How does an antibody grip a surface made mostly of loops, where lysines and an aspartate lie among proline, leucine and exposed backbone? Charged and polar groups give up water when covered and need partners in return, while nonpolar groups need a close fit. This is the problem posed by a site on a DUF2188 domain-containing protein from Gammaproteobacteria.

Target sequence: MSIRSLAKNLPKDPDNAGWVLGWGVVQSSPWRFIDIYASKEAAEAEAEARGPGYRVDYGSHRLGSDDFMGELEQP

Starting antibody Fv: VH: QITLKESGPTLVKPTQTLTLTCTVSGFSLTEYIVHWIRQPPGKALEWLGVIERAGITEYNAAFMSRLTITKDNSKNQVVLTMNNMDPVDTATYYCARIEYGRDGFDYWGQGTLVTVSS VL: DIQMTQSPSSLSASVGDRVTITCKASQDIYDFLAWYQQKPGKAPKLLIYDADYLQTGVPDRFSGSGYGTDFTFTISSLQPEDIATYFCQQEFENPLTFGQGTKLEIK

Modelled complex:
Amino acid sequence: MSIRSLAKNLPKDPDNAGWVLGWGVVQSSPWRFIDIYASKEAAEAEAEARGPGYRVDYGSHRLGSDDFMGELEQP
Amino acid sequence: QITLKESGPTLVKPTQTLTLTCTVSGFSLTEYIVHWIRQPPGKALEWLGVIERAGITEYNAAFMSRLTITKDNSKNQVVLTMNNMDPVDTATYYCARIEYGRDGFDYWGQGTLVTVSS
Amino acid sequence: DIQMTQSPSSLSASVGDRVTITCKASQDIYDFLAWYQQKPGKAPKLLIYDADYLQTGVPDRFSGSGYGTDFTFTISSLQPEDIATYFCQQEFENPLTFGQGTKLEIK
């Protein structure tokens, strides 16, 4: 079950209207945004459960899309 | 005490360039984002544009050919420049800020009425 | 651009009345919606952010609700000092856009 329906509860990105900040789970090759989480721990658990080739990156996600901008400075 | 204050000319002639300065106090332009918004007399508010914390700008497409927004974090200033003013640009001009992680403009300047007339 | 449509455009009510204003977005804006009060000659004042959160220092007779496209602003018991124009504003997508306003008067 995707948890993207919970993404709207994440902190709003003050730099980008309609975007939220959090810990993204991304597939490295091919690159793909999987989901975004409120805590690093939750994102790491998801990445670990998916196995090799998945990693955690702090970034911004546009609600209603597959867009994710990683490598933002962690809070 | 958090404040924003718009300053600049209150009367400009058609075709002239308007320059308004928003001077802020009580917060850092490295932490909060300041936008420019105007309100024509008796009409709805119109968003003009923003300069983000990192200095990247975004403008309302309706005005983008005429707008420039810059800032100086050390001087606590955000500057709006609007070219080729026309009488329809007569409005009260505001600067306003957004708090990190929220929507909504929590603090506004008092506004400055700019009249464009020959 | 996202159009914000308020209803009604003007409203007259008595002190103590419950007042309701609605705002409809032309597309899903989730909870990226704010409500403002503006008195003549003054800048807007933020009342509600994220659709239903009360801004610090705002009396609790003010409230907001809604998600997606349909939003409601309520004053539970109208006070004389609440005479103003009220605006909704979306912060989902640039350009940021405002409702046309609802002028509230005491009868």
């Amino acid at each position: 079950m995707s948890i993207r329906s919970l993404a709207k509860n994440l902190p709003k990105d003050p730099d980008n209207a309609g975007w939220v900040l959090g810990w993204g789970v991304v597939q490295s090759s091919p690159w793909r945004f999987i989901d975004i989480y409120a805590s690093k721990e939750a994102a790491e658990a998801e990445a670990e459960a998916r196995g090799p080739g998945y990693r955690v990156d702090y970034g911004s996600h546009r609600l209603g899309s597959d867009d994710f901008m990683g490598e933002l400075e962690q809070p | 005490q958090i404040t924003l204050k718009e300053s600049g000319p209150t009367l400009v002639k058609p075709t002239q360039t308007l320059t308004l300065t928003c001077t802020v106090s009580g917060f850092s332009l490295t932490e909060y984002i300041v936008h420019w918004i105007r309100q024509p007399p008796g009409k709805a508010l119109e968003w003009l544009g923003v300069i983000e914390r990192a200095g990247i700008t975004e403008y309302n497409a309706a005005f983008m050919s005429r707008l420039t927004i810059t800032k100086d974090n050390s001087k606590n200033q955000v500057v709006l420049t609007m070219n080729n003013m026309d009488p329809v640009d007569t409005a009260t001009y505001y600067c306003a800020r957004i708090e990190y992680g929220r929507d909504g403009f929590d603090y506004w300047g008092q506004g400055t009425l700019v009249t464009v007339s020959s | 651009d996202i159009q914000m449509t308020q209803s009604p455009s003007s409203l007259s009510a008595s002190v103590g009345d419950r007042v309701t204003i609605t705002c409809k977005a032309s597309q899903d804006i989730y909870d990226f919606l704010a409500w403002y009060q503006q008195k003549p000659g003054k800048a807007p004042k933020l009342l509600i952010y994220d659709a239903d959160y009360l801004q610090t220092g705002v009396p609790d007779r003010f409230s907001g609700s809604g998600y997606g496209t349909d939003f409601t602003f309520t004053i539970s018991s109208l006070q004389p000092e609440d005479i103003a124009t009220y605006f909704c504003q979306q912060e989902f997508e640039n350009p940021l856009t405002f409702g046309q306003g609802t002028k509230l008067e005491i009868k």

Every structure and every effect on binding described here is predicted by computation, not measured. Antibody residues are marked HC (heavy chain) or LC (light chain) and numbered sequentially along each chain. Each variant is built on the incumbent, the best design so far, and compared with it.

Q: HC Tyr100, in CDR-H3, rests against Pro14 and Leu21 of the target. What does HC Tyr100Asn do?

A: The calculation strongly disfavors it. No reliable arrangement of the complex emerges, so there are no new contacts to inspect. Asparagine is smaller and more polar than tyrosine, and the starting design may depend on the surface that the ring covers.

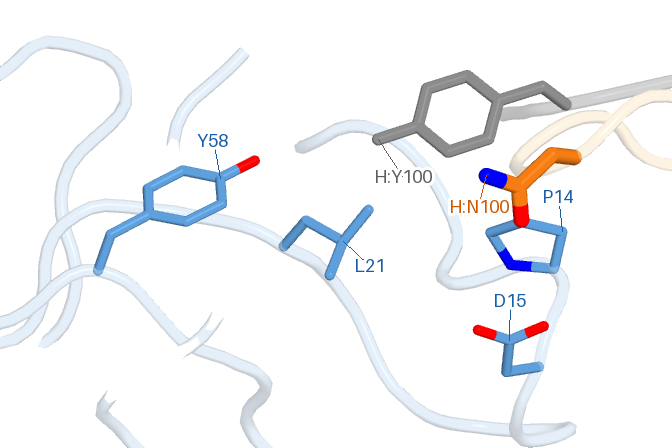
HC Tyr100Asn is overlaid on the earlier pose, with the old side chain gray, the new one orange, and target Pro14, Asp15, Leu21 and Tyr58 blue. Here and below, any dashes link polar atoms that lie close in one sampled model; the text goes by what most predictions agree on, which may be fewer bonds.

Q: HC Asp103, also in CDR-H3, lies against target Lys12. How does HC Asp103Thr fare?

A: It is strongly disfavored, and the antibody cannot be placed with confidence. Removing a negative charge near a lysine may cost an attraction that matters in this background, although the aspartate forms no salt bridge.

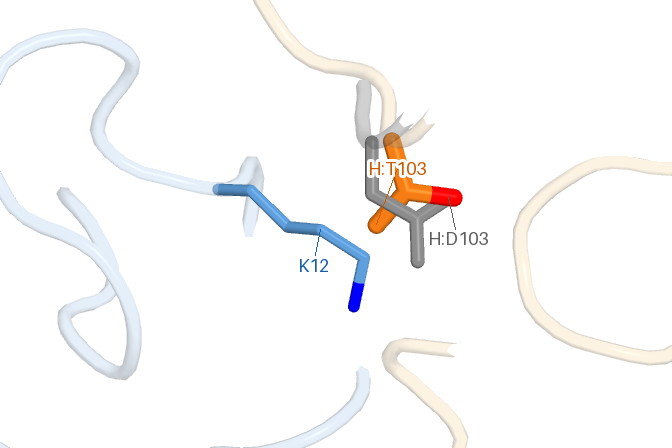
HC Asp103Thr is overlaid on the earlier pose beside target Lys12.

Q: HC Ile33, in CDR-H1, touches target Pro14, and HC Asp103 touches target Lys12. What follows from making HC Ile33Asn and HC Asp103Thr together?

A: The pair is favored by the calculation, and both mutations enter the incumbent. HC Asn33 hydrogen-bonds to the backbone of target Pro14 and to target Asp15, while HC Thr103 stays against target Lys12. Since the threonine alone does badly, the asparagine accounts for the turnaround, probably by supplying polar partners that isoleucine cannot. Whether the threonine helps in its company is not established.

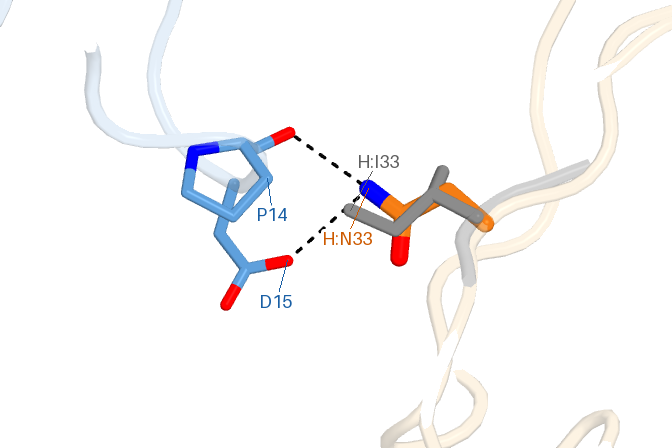
HC Ile33Asn is shown with target Pro14 and Asp15.

Q: LC Tyr30, in CDR-L1, leans on target Leu63 and hydrogen-bonds to the backbone of target Gly64. What is the effect of LC Tyr30Leu?

A: This variant is heavily disfavored and yields no dependable model of the complex. Leucine could offer nonpolar contact, but its side chain cannot form a hydrogen bond. The tyrosine's reach and hydroxyl probably both matter.

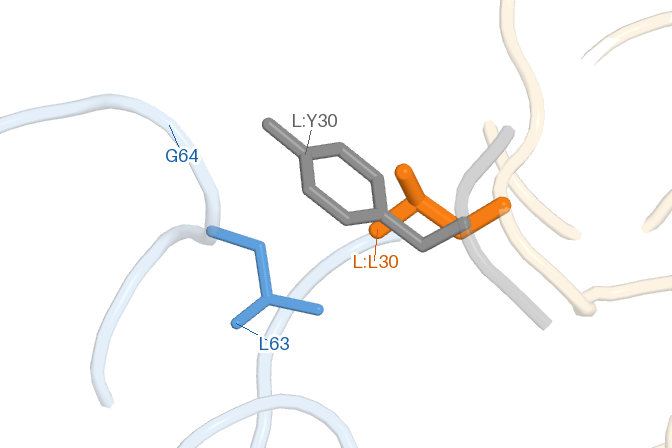
LC Tyr30Leu is shown with target Leu63 and Gly64.

Q: HC Arg102, in CDR-H3, only grazes target Lys12. How does HC Arg102Gln compare?

A: The calculation is essentially indifferent, and the incumbent keeps its arginine. Glutamine has just as little contact with the lysine, and elsewhere LC Asp31 gains a salt bridge to target Lys8 without evident benefit. This CDR-H3 side chain seems too peripheral for its charge to count for much.

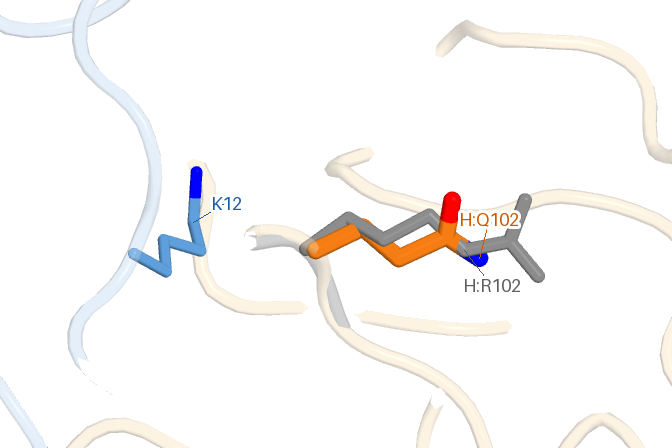
HC Arg102Gln appears beside target Lys12.

Q: LC Phe92, in CDR-L3, sits against target Gly18, and their backbones share a hydrogen bond. What happens with LC Phe92Tyr?

A: It is disfavored by a wide margin, with the position of the antibody left uncertain. The only addition is a hydroxyl, which may crowd the target or be buried without a partner.

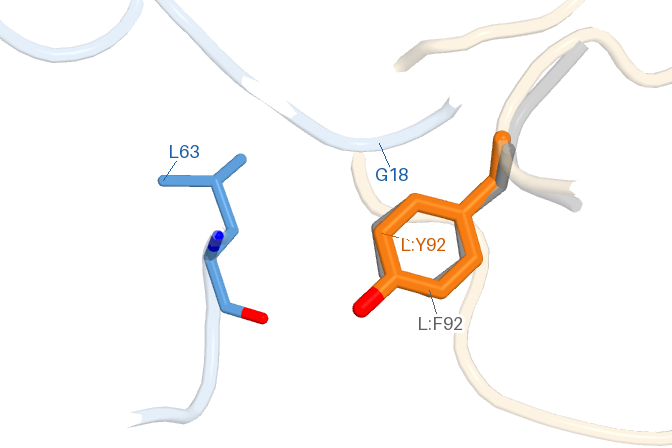
LC Phe92Tyr is overlaid on the earlier pose near target Gly18 and Leu63.

Q: LC Phe32, in CDR-L1, contacts Lys12, Gly18 and Leu63 of the target. What does the calculation make of LC Phe32Thr?

A: It strongly disfavors the mutation and finds no convincing way to seat the antibody. The phenyl ring joins target residues that are separated in sequence, and a short, branched threonine probably cannot span them.

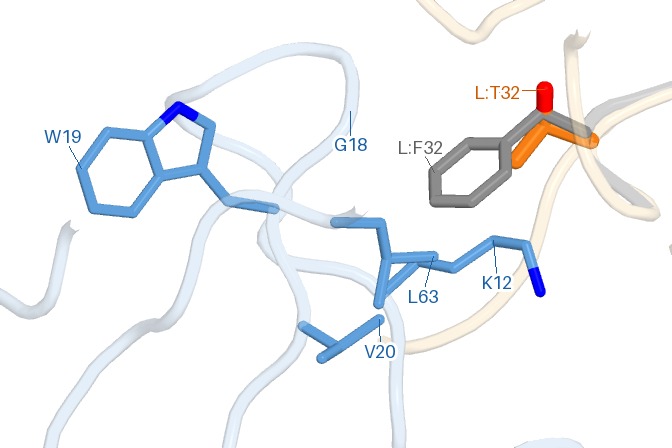
LC Phe32Thr is overlaid on the earlier pose among target Lys12, Gly18, Trp19, Val20 and Leu63.

Q: LC Asp31, in CDR-L1, forms a salt bridge with target Lys12. How does LC Asp31Glu fare?

A: Although the charge is preserved, the variant is strongly disfavored and gives no trustworthy complex. Glutamate is longer by one methylene, which may carry its carboxylate past the best position for meeting the lysine.

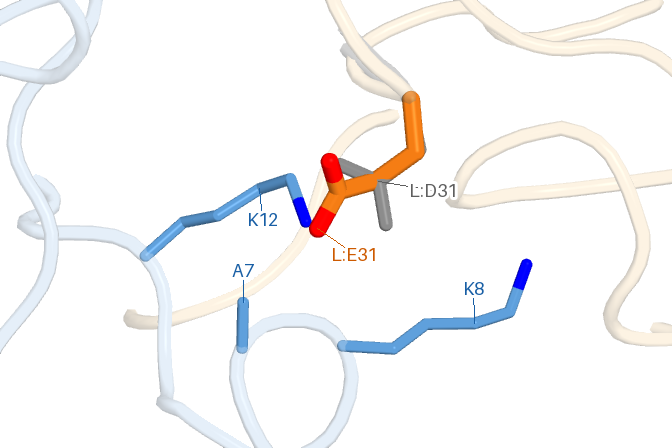
LC Asp31Glu is overlaid on the earlier pose with target Ala7, Lys8 and Lys12.

Q: LC Asp52, in CDR-L2, has no consistent contact with the target, and LC Glu93, in CDR-L3, just brushes target Ala17. What comes of combining LC Asp52Ser with LC Glu93Met?

A: The combination is heavily disfavored, and no binding geometry is predicted with confidence. The old contacts do not explain this. Losing two negative charges might weaken attraction to a lysine-bearing site or alter the antibody's loops, but neither mutation can be singled out.

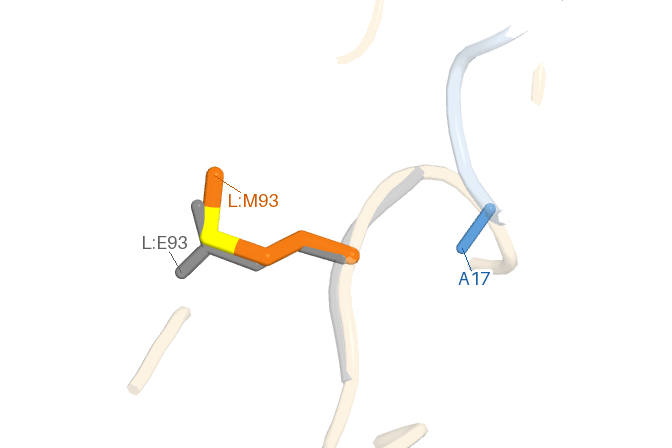
LC Glu93Met is overlaid on the earlier pose beside target Ala17.

Q: LC Asp50, in CDR-L2, both presses against target Lys12 and forms a salt bridge with it. What does LC Asp50Glu do?

A: The calculation disfavors it sharply, leaving the complex poorly defined. As at LC position 31, a longer acid fails to replace aspartate. This suggests that the lysine needs its partners at particular distances, and that matching the charge is insufficient.

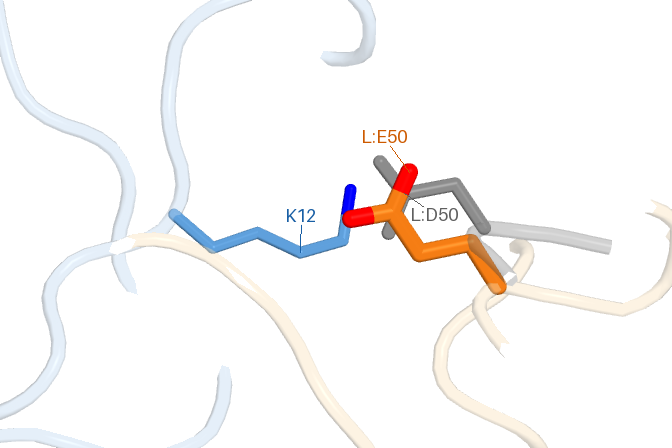
LC Asp50Glu is shown with target Lys12.

Q: LC Phe92 meets target Gly18 through both packing and a backbone hydrogen bond. How does LC Phe92Leu compare?

A: Leucine is disfavored. It keeps both interactions, and LC Asp31 gains packing and a salt bridge with target Lys8, so the contacts alone do not account for the result. A flat ring may cover the exposed backbone of a glycine better than a branched side chain does.

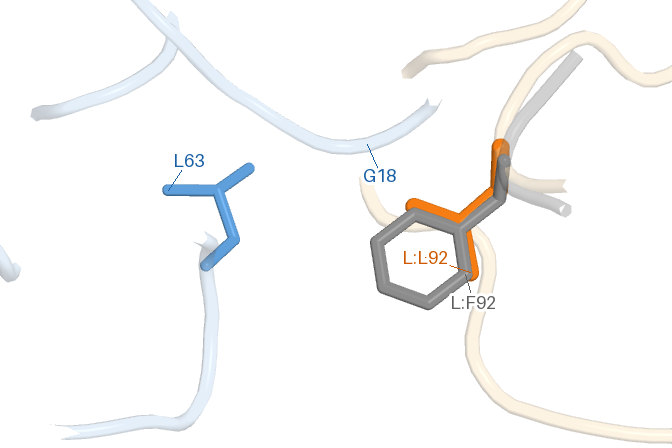
LC Phe92Leu is shown with target Gly18 and Leu63.

Q: HC Glu52, in CDR-H2, lies against target Asp15, with the two carboxylates close together. What is the effect of HC Glu52Asn?

A: The calculation favors this variant, which becomes the incumbent. HC Asn52 hardly reaches the aspartate. Elsewhere, target Lys8 gains a salt bridge with LC Asp31 and a backbone hydrogen bond with LC Asp50. The likeliest benefit is relief of repulsion between like charges, so a contact can be worth giving up.

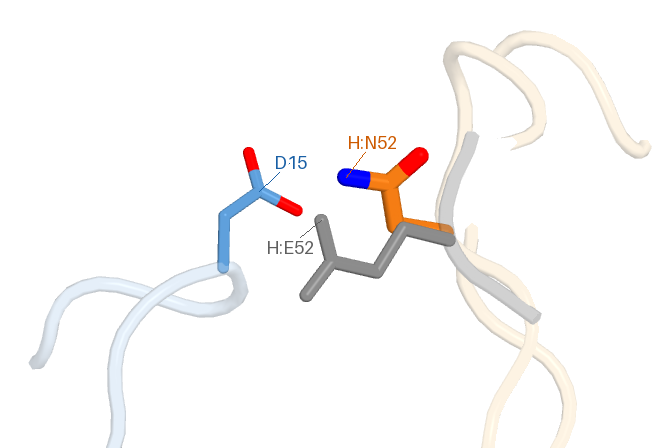
HC Glu52Asn appears beside target Asp15.

Q: HC Asn52 now skims target Asp15, and LC Asn94, in CDR-L3, makes similarly faint contact with target Ala17. What happens with HC Asn52Ser plus LC Asn94Tyr?

A: Together they are disfavored. HC Ser52 remains at the fringe of the aspartate, LC Tyr94 settles against target Ala17, and the framework residue LC Tyr67 contacts target Lys8. That lysine, however, loses its bonds to LC Asp31 and LC Asp50. The added packing may not repay the lost polar interactions, though the roles of the two mutations cannot be separated.

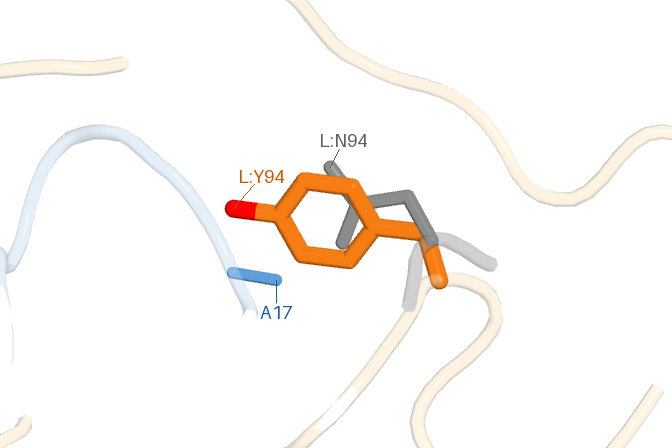
LC Asn94Tyr is shown with target Ala17.

Q: With HC Asn52 in the incumbent, LC Phe92 still covers target Gly18 and bonds to its backbone. What does LC Phe92Leu do in this setting?

A: Here it is strongly disfavored. The packing and the backbone hydrogen bond again survive, and nothing in the contacts explains the larger penalty. Taken with the tyrosine variant, the result points to a preference for a plain aromatic ring.

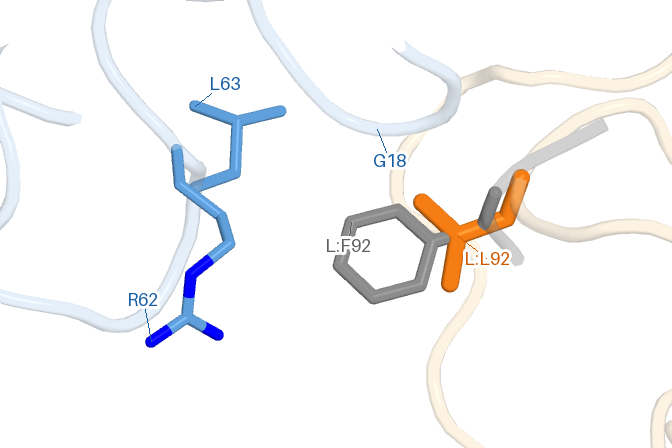
LC Phe92Leu is shown with target Gly18, Arg62 and Leu63.

Q: In the present incumbent, HC Tyr100 touches target Pro14 but no longer packs against target Leu21. How does HC Tyr100Asn fare here?

A: It is favored by the calculation and is carried forward. HC Asn100 keeps the contact with target Pro14, while LC Asp50 loses its backbone hydrogen bond to target Lys8. These changes offer no clear reason for a gain from a mutation that does so badly in the starting design. Perhaps the intervening heavy-chain mutations seat the target loop so that the large ring is no longer useful. A verdict on a side chain can depend on its neighbors.

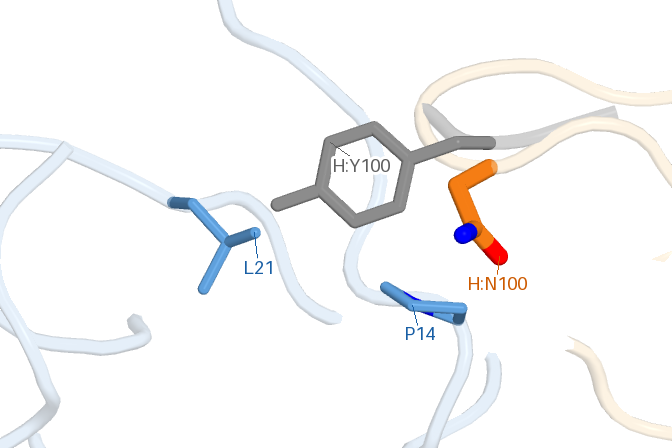
HC Tyr100Asn is shown with target Pro14 and Leu21.

Q: HC Arg53, in CDR-H2, makes a salt bridge with target Asp15, while LC Glu91, in CDR-L3, lightly touches target Ala17 and Gly18. What follows from HC Arg53Asn with LC Glu91Ile?

A: The pair is strongly disfavored. HC Asn53 scarcely meets the aspartate, LC Ile91 stays as marginal as the glutamate, and LC Asp50 loses its packing against target Lys12. The missing salt bridge is a plausible cause, but the light-chain mutation may also contribute.

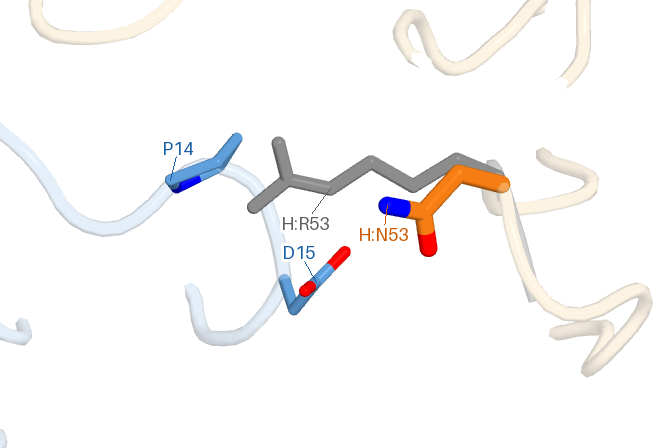
HC Arg53Asn is shown with target Pro14 and Asp15.

Q: LC Tyr30 still contacts target Leu63 and hydrogen-bonds to the backbone of target Gly64. What about LC Tyr30Asp?

A: The calculation disfavors it. Aspartate keeps contact with the leucine but loses the hydrogen bond, presumably because it is too short. Neither leucine nor aspartate combines tyrosine's broad ring with a hydrogen-bond donor at its tip.

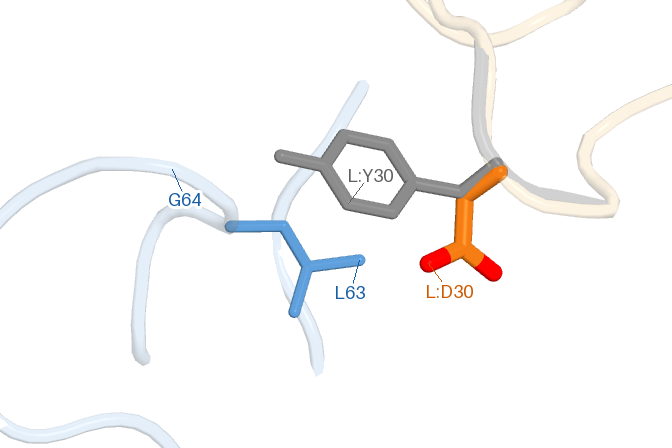
LC Tyr30Asp is shown with target Leu63 and Gly64.

Q: HC Asn33 at this point hydrogen-bonds only to the backbone of target Pro14. What is the effect of HC Asn33Arg?

A: Arginine is disfavored, even though it keeps that bond and adds packing against the proline. The contacts leave the reason open. A long, flexible, charged side chain may be costly to fit where a compact amide suffices.

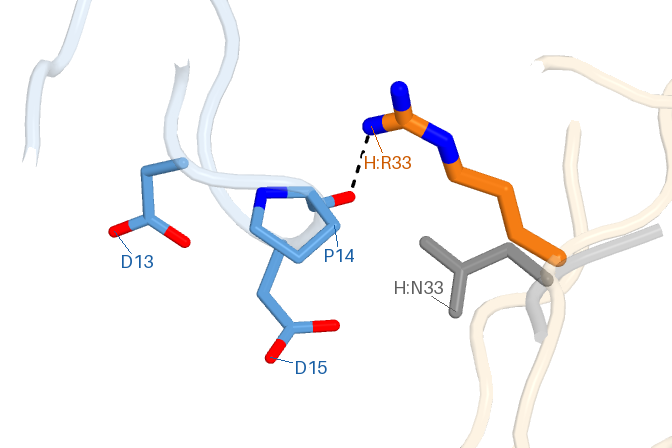
HC Asn33Arg is shown with target Asp13, Pro14 and Asp15.

The best design overall carries HC Ile33Asn, HC Glu52Asn, HC Tyr100Asn and HC Asp103Thr, with the light chain unchanged. The calculation strongly favors it over the start, and its interface is predicted with moderate confidence.

Final sequence: VH: QITLKESGPTLVKPTQTLTLTCTVSGFSLTEYNVHWIRQPPGKALEWLGVINRAGITEYNAAFMSRLTITKDNSKNQVVLTMNNMDPVDTATYYCARIENGRTGFDYWGQGTLVTVSS VL: DIQMTQSPSSLSASVGDRVTITCKASQDIYDFLAWYQQKPGKAPKLLIYDADYLQTGVPDRFSGSGYGTDFTFTISSLQPEDIATYFCQQEFENPLTFGQGTKLEIK

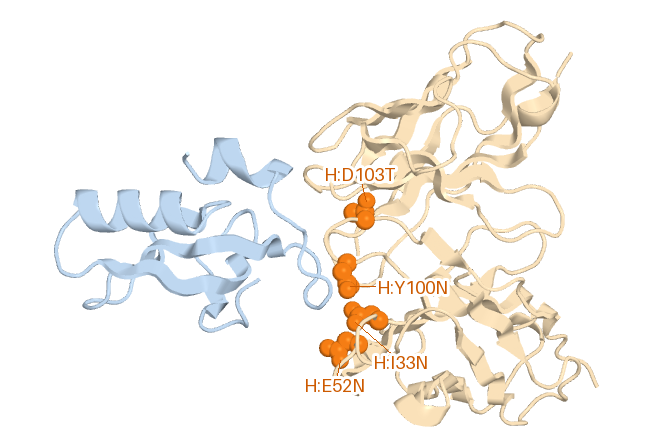
The whole final complex is shown with the target pale blue, the antibody pale orange, and side chains that differ from the start as orange spheres.

The predictions favor a binder that surrounds target Lys12 with short acids at LC Asp31 and LC Asp50, with packing from LC Phe32 and HC Thr103. Around target Gly18, Leu63 and Gly64 they favor aromatic rings: phenylalanine at LC positions 32 and 92, and tyrosine at LC position 30, where a backbone partner is within reach. Main-chain hydrogen bonds from HC Gly101 to target Lys12 and from LC Phe92 to target Gly18 complete this part of the modelled interface.

Around target Pro14 and Asp15, the preferred arrangement has compact, neutral amides at HC positions 33 and 52, with HC Arg53 supplying the opposite charge to the aspartate. HC Asn100 and HC Thr103 belong with these accompanying changes, since each is strongly disfavored alone in the starting design. The predictions argue against placing an acid beside target Asp15, lengthening the acids that meet target Lys12, putting arginine at HC position 33, shrinking the light chain's contacting rings at positions 30, 32 and 92, or adding a hydroxyl to LC Phe92.